Our target is a PIN domain-containing protein from Micromonospora. The site we are looking at combines a helical stretch, neighbouring strands and a loop at the end of the chain, and it mixes hydrophobic side chains with acidic ones.

Here is the target sequence: MNGLVLDTSALLAYASGTSVEPGAMLTLAQEDPEQQVWIPALCLGQAQLELAGTAAVAMLDLLFREDHDIHVAVFDAATSRRVARIAARSQVPLDVAHAVATAVLYRCYLVTRDPKAVSSAMPPGLELLDISEGWD

And here is the starting binder, a nanobody: EVQLVESGGGLVQPGRSLTLSCAASGFTVEKTLMGWYRQAPGKQRELVAAILYVLTSYADSVKGRFTISRDNAKNSIYLQMNSLRPEDTALYYCARGDPHDPGGFGVWGQGTQVTVSS

Predicted structure:
Amino acid sequence: MNGLVLDTSALLAYASGTSVEPGAMLTLAQEDPEQQVWIPALCLGQAQLELAGTAAVAMLDLLFREDHDIHVAVFDAATSRRVARIAARSQVPLDVAHAVATAVLYRCYLVTRDPKAVSSAMPPGLELLDISEGWD
Amino acid sequence: EVQLVESGGGLVQPGRSLTLSCAASGFTVEKTLMGWYRQAPGKQRELVAAILYVLTSYADSVKGRFTISRDNAKNSIYLQMNSLRPEDTALYYCARGDPHDPGGFGVWGQGTQVTVSS
């Protein structure tokens, strides 16, 4: 596995401070040059929408500081058909489908606090990191 | 009550190997940030290795020689130290992440001494 994909739920936990695990995972991943961190654009957009009008939305900007090596997986024509197919077959929102597609494409662990929301879309060989019940 | 108990330290010759163990109680190590720190005489304490889920990190001075691992059934973490050098001489501490400080450590064991000398 080549790194991590953070889904909407992981981004919300990071921004709202409800869990220390996303921040700790980012710290460890960035110390390993072989570990990549990907954020699906539709997950970022959904998190920004849900946090709109709150102070927590500004915390998402901190992910993209110059000293962080975090990649945004764009949602473009090259990926839209696969994302739509996943969403339709698995009956999941587009942000979930984009997270699954990103994790498959880059061979990453899918990091989530809501495993029930993503379980129907998980293909064989994709590994889930369920952080819903972390040490705190 | 949260407790961390280190073991496995000792006196070894340069080039030899040693395995440190840390038994945890009061919490489960499986989903917890865990790490090994060391403090040599006259130096500041430094992070040697950390583990969280599938992620590991190492200080540059030990990469390729030391390996952190976790055994969830024994609720323990380990530090395998290969190709030991005199500069690895230090008191080694097991540490648990601070639930209030992402990437920080807040609970410590008593330490186990590792001395590398001929």

Residues are numbered sequentially along each chain, without an antibody numbering scheme. Nothing here is measured: every structure and every outcome is a computational prediction.

At the outset, the binder's CDR1 rests on the target's Leu28 and Trp135. CDR2 covers the helix around Met25 and reaches the strands, while CDR3 meets Val20, Gly23 and the terminal loop. Each variant is built on the best design so far, which we call the template.

We begin with D98T in CDR3, which ranks about the same as the template. Aspartate and threonine alike only graze the target's Val20 and Trp135, and the template stays as it is.

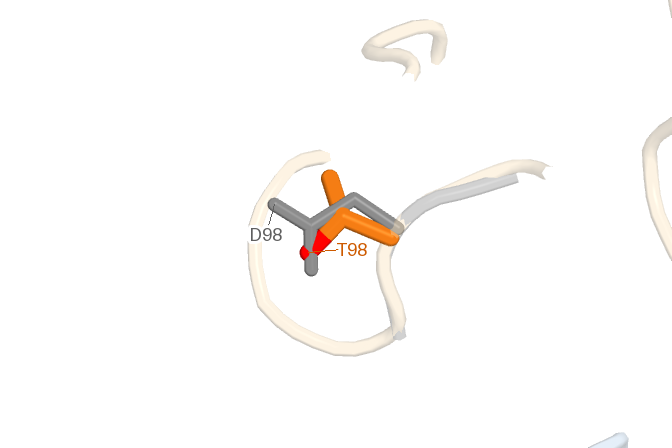
The D98T swap, with the old side chain gray and the new one orange; target residues, blue in these close-ups, are too distant to appear here. In every panel, a dashed line is a polar contact in that particular model; a bond that most other predictions lack is treated as absent in the text.

Next door, P99W underperforms in silico. Proline sits against the target's Trp135 and Asp136, whereas tryptophan keeps Trp135 and trades Asp136 for Val20 and Glu21. Perhaps the large ring is awkward for this loop to accommodate.

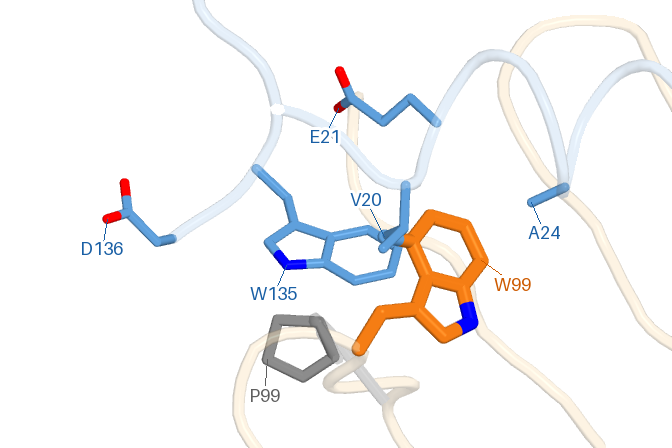
P99W beside the target's Val20, Glu21, Trp135 and Asp136.

In CDR1, K31R leaves predicted binding essentially unchanged. Lysine only skims the target, while arginine lies against Glu133 and hydrogen-bonds to the backbone of Asp130 and Glu133. These new contacts bring no evident advantage, so lysine stays.

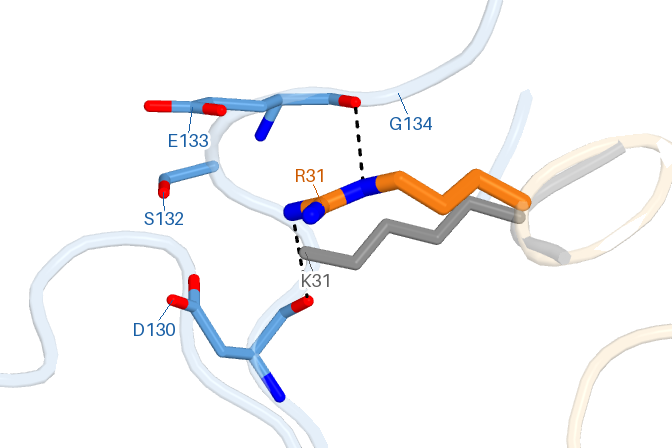
K31R with the target's Asp130, Ser132, Glu133 and Gly134.

The swap T32G ranks level with the template. Removing the side chain gives up threonine's packing on the target's Trp135, but the binder's Arg96 now meets that ring, which may compensate. We keep threonine.

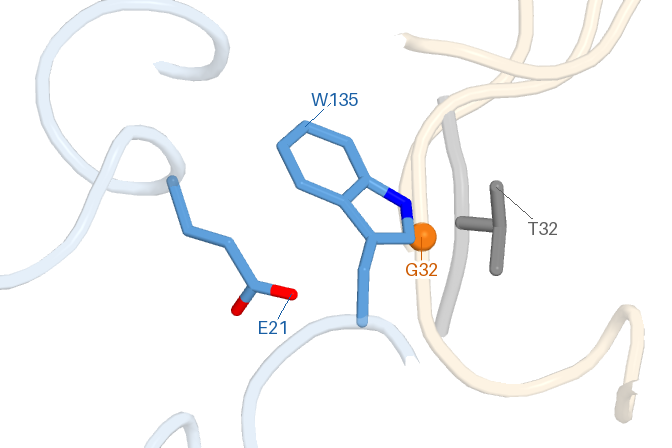
T32G near the target's Glu21 and Trp135.

Moving to CDR2, L55N is predicted to destabilize the complex severely. Leucine nestles among the target's Leu4, Met25 and Leu28, and with asparagine the binder can no longer be placed reliably. The likely reason is that a polar amide sheds water at a cost and gets little back from hydrophobic neighbours.

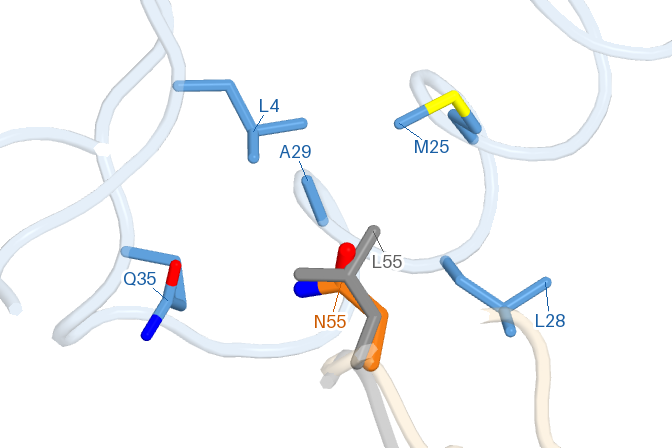
L55N amid the target's Leu4, Met25, Leu28, Ala29 and Gln35.

In the same loop, Y53R is predicted to boost binding. Tyrosine hydrogen-bonds to the target's Glu21 and leans on Glu21, Met25 and Ile131. Arginine exchanges that for a salt bridge with Glu21 and a hydrogen bond to the backbone of Asp130. A complementary charge seems to be worth more here than aromatic packing, and this variant becomes the template.

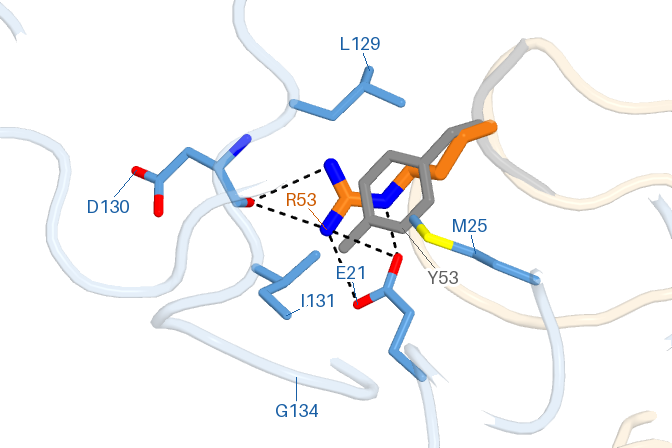
Y53R with the target's Glu21, Met25, Asp130 and Ile131.

With L52H, the ranking hardly moves. Leucine touches the target's Glu21, Ala24, Met25 and Trp135. Histidine lets go of Ala24 but adds a hydrogen bond to Glu21, while the binder's Leu55 loses the target's Leu4. Gains and losses may cancel, and leucine remains.

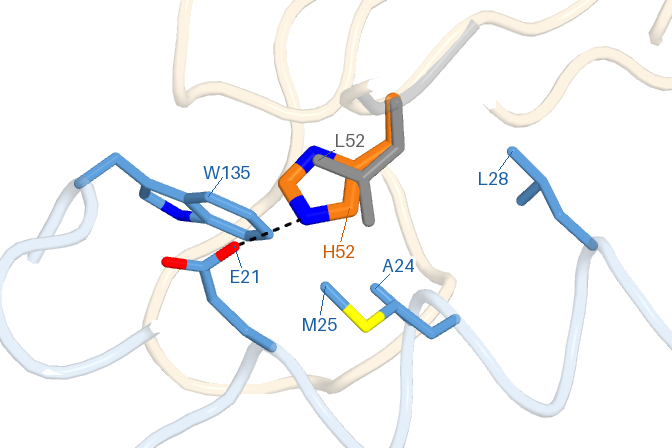
L52H among the target's Glu21, Ala24, Met25 and Trp135.

Back in CDR1, T32R outperforms the template in silico. Like threonine, arginine rests on the target's Trp135, but it also hydrogen-bonds to that residue's backbone and forms a salt bridge with Asp136. Elsewhere, the backbone of the binder's Lys31 gains a hydrogen bond to Trp135, although Leu55 parts from the target's Leu4. A firmer hold on the terminal loop plausibly explains the gain, and Arg32 joins Arg53 in the template.

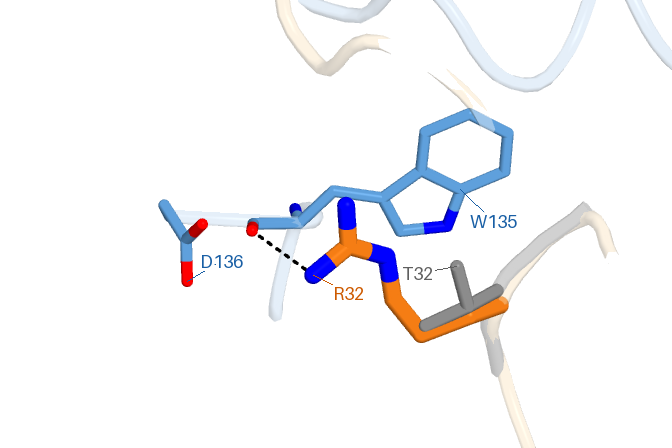
T32R against the target's Trp135 and Asp136.

The L52I variant is predicted to bind much more weakly. Of leucine's partners on the target, isoleucine keeps Met25 and loses Glu21, Ala24 and Trp135, touching Leu28 instead. New packing by the binder's Arg53 on Met25 and Leu55 on Leu4 does not rescue it. The two side chains are isomers, so the trouble is probably shape: isoleucine branches closer to the backbone.

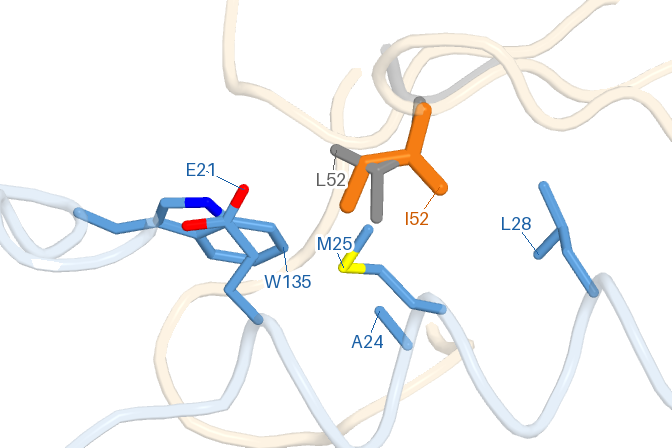
L52I with the target's Glu21, Ala24, Met25, Leu28 and Trp135.

In CDR3, P99G makes no appreciable difference in silico. In this template, proline only brushes the target's Val20, Trp135 and Asp136, and glycine brushes the first two. Proline is retained, though its rigid ring appears dispensable.

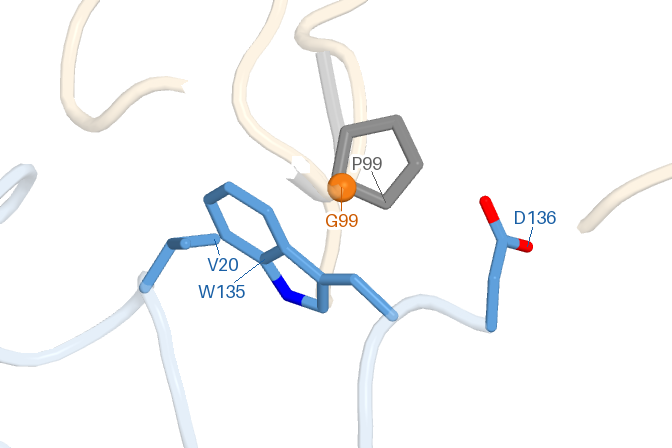
P99G near the target's Val20, Trp135 and Asp136.

Now consider R32Y, which ranks far worse. Tyrosine still lies on the target's Trp135, but arginine's hydrogen bond to that backbone and its salt bridge with Asp136 are gone. A large ring apparently cannot stand in for a long, flexible side chain with a charged tip.

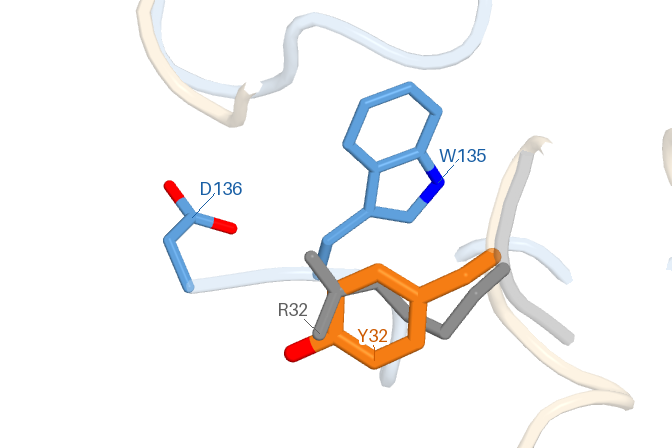
R32Y beside the target's Trp135 and Asp136.

L52F is predicted to diminish binding sharply. Where leucine fits among the target's Glu21, Ala24, Met25 and Trp135, phenylalanine yields no trustworthy arrangement of the complex. We have no new contacts to inspect, but the ring may be too bulky for the space.

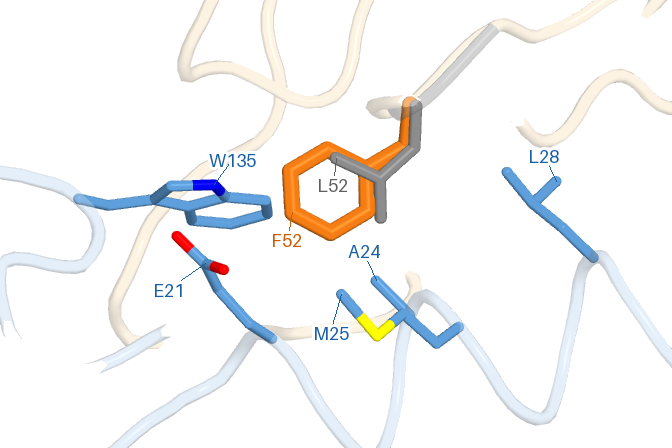
L52F amid the target's Glu21, Ala24, Met25 and Trp135.

With R32S, the design underperforms in silico by a wide margin. Serine keeps contact with the target's Trp135 but loses arginine's hydrogen bond and salt bridge, and the backbone hydrogen bond from the binder's Lys31 goes too. Taken with threonine and tyrosine, this suggests that packing alone does not match what arginine offers.

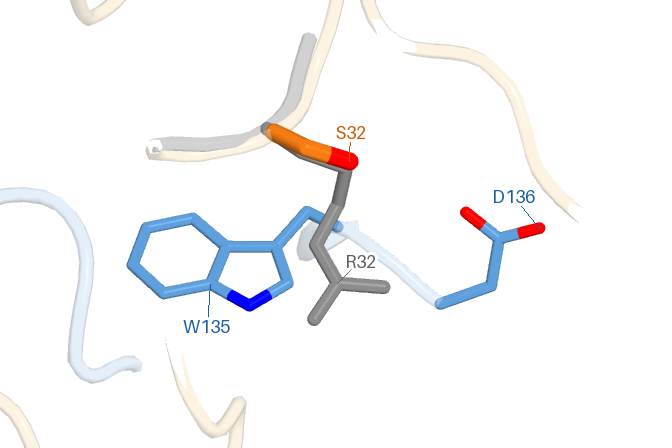
R32S next to the target's Trp135 and Asp136.

We return to D98T, now on the template carrying Arg32 and Arg53, and it ranks better. Both side chains still make only glancing contact with the target's Val20 and Trp135, and the binder's Arg32 actually loses its salt bridge with Asp136. The contacts do not explain the gain. Thr98 is carried forward, and its earlier neutral result suggests that a swap's effect can depend on the surrounding sequence.

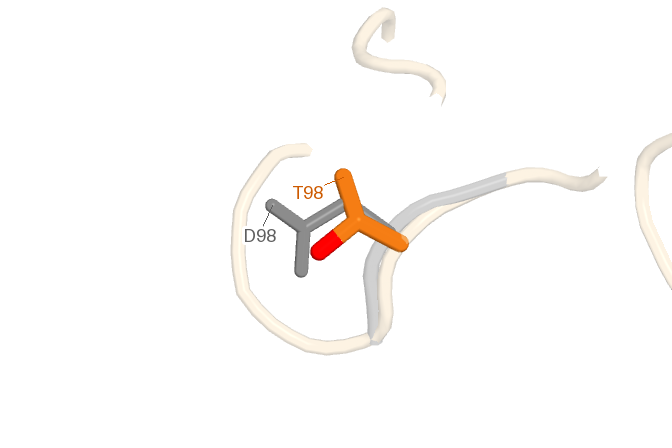
D98T in the newer template, with no target residue near enough to be drawn.

At position 52, L52E is predicted to destabilize the complex greatly. Glutamate keeps leucine's contacts with the target's Glu21, Met25 and Trp135, but it loses Ala24 and puts a negative charge close to Glu21. Repulsion, along with the cost of burying a charge, is the probable cause.

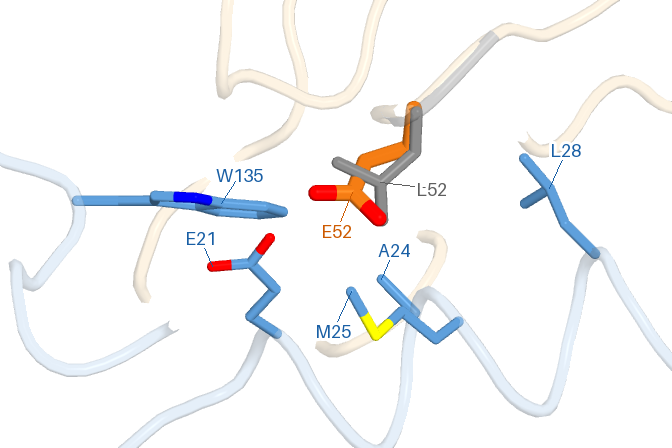
L52E with the target's Glu21, Ala24, Met25 and Trp135.

The G103T variant, in CDR3, is predicted to bind more tightly. Glycine has no consistent contact with the target, whereas threonine settles against Thr27 on the helix. It seems to extend the interface onto unused surface, and Thr103 enters the template.

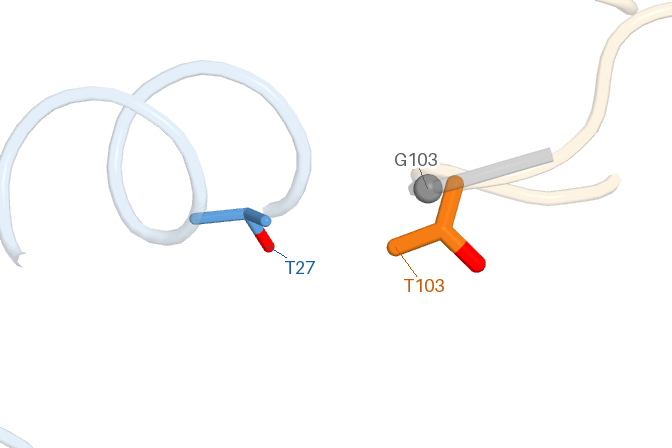
G103T beside the target's Thr27.

One residue earlier, P102L ranks worse. Proline covers the target's Val20, Gly23 and Ala24, and leucine misses Ala24. The binder's Thr103 also comes away from Thr27, although its Ser57 gains a hydrogen bond to the target's Glu31. Proline's compact ring may hold this part of the loop close to the helix, and we keep it.

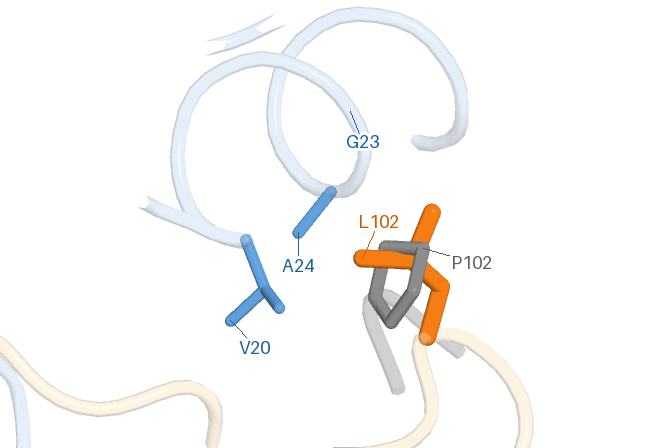
P102L against the target's Val20, Gly23 and Ala24.

The best design therefore carries T32R, Y53R, D98T and G103T. It ranks far better than the start, and its interface is predicted with confidence.

Here is its sequence: EVQLVESGGGLVQPGRSLTLSCAASGFTVEKRLMGWYRQAPGKQRELVAAILRVLTSYADSVKGRFTISRDNAKNSIYLQMNSLRPEDTALYYCARGTPHDPTGFGVWGQGTQVTVSS

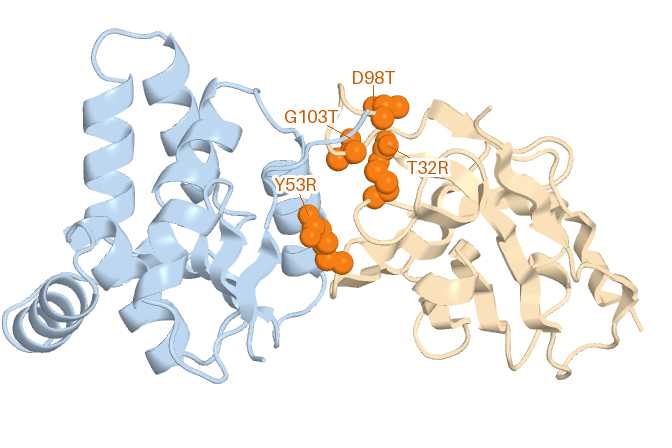
The whole final complex, with the target pale blue, the binder pale orange and the side chains changed by T32R, Y53R, D98T and G103T as orange spheres.

So what does this target want from a binder? The predictions favor a hydrophobic centre, with the binder's Leu33, Leu52 and Leu55 covering the target's Met25, Leu28 and Trp135. Position 52 is particular about shape and charge: leucine suits it and histidine is tolerated, while isoleucine, phenylalanine and glutamate are best avoided. So is polar asparagine at 55.

Around that centre, they favor positive side chains facing the acidic rim. The binder's Arg53 pairs with the target's Glu21, and its Lys31 with Glu133. Arginine is also preferred at 32, over threonine and especially tyrosine or serine, although in the final model it simply rests on the target's Trp135.

In CDR3, the predictions favor compact residues along the target's helix: proline rather than leucine at 102, and threonine at 103. Position 99 accepts proline or glycine but fares worse with tryptophan, and threonine at 98 helps with both new arginines in place, for reasons the contacts leave open.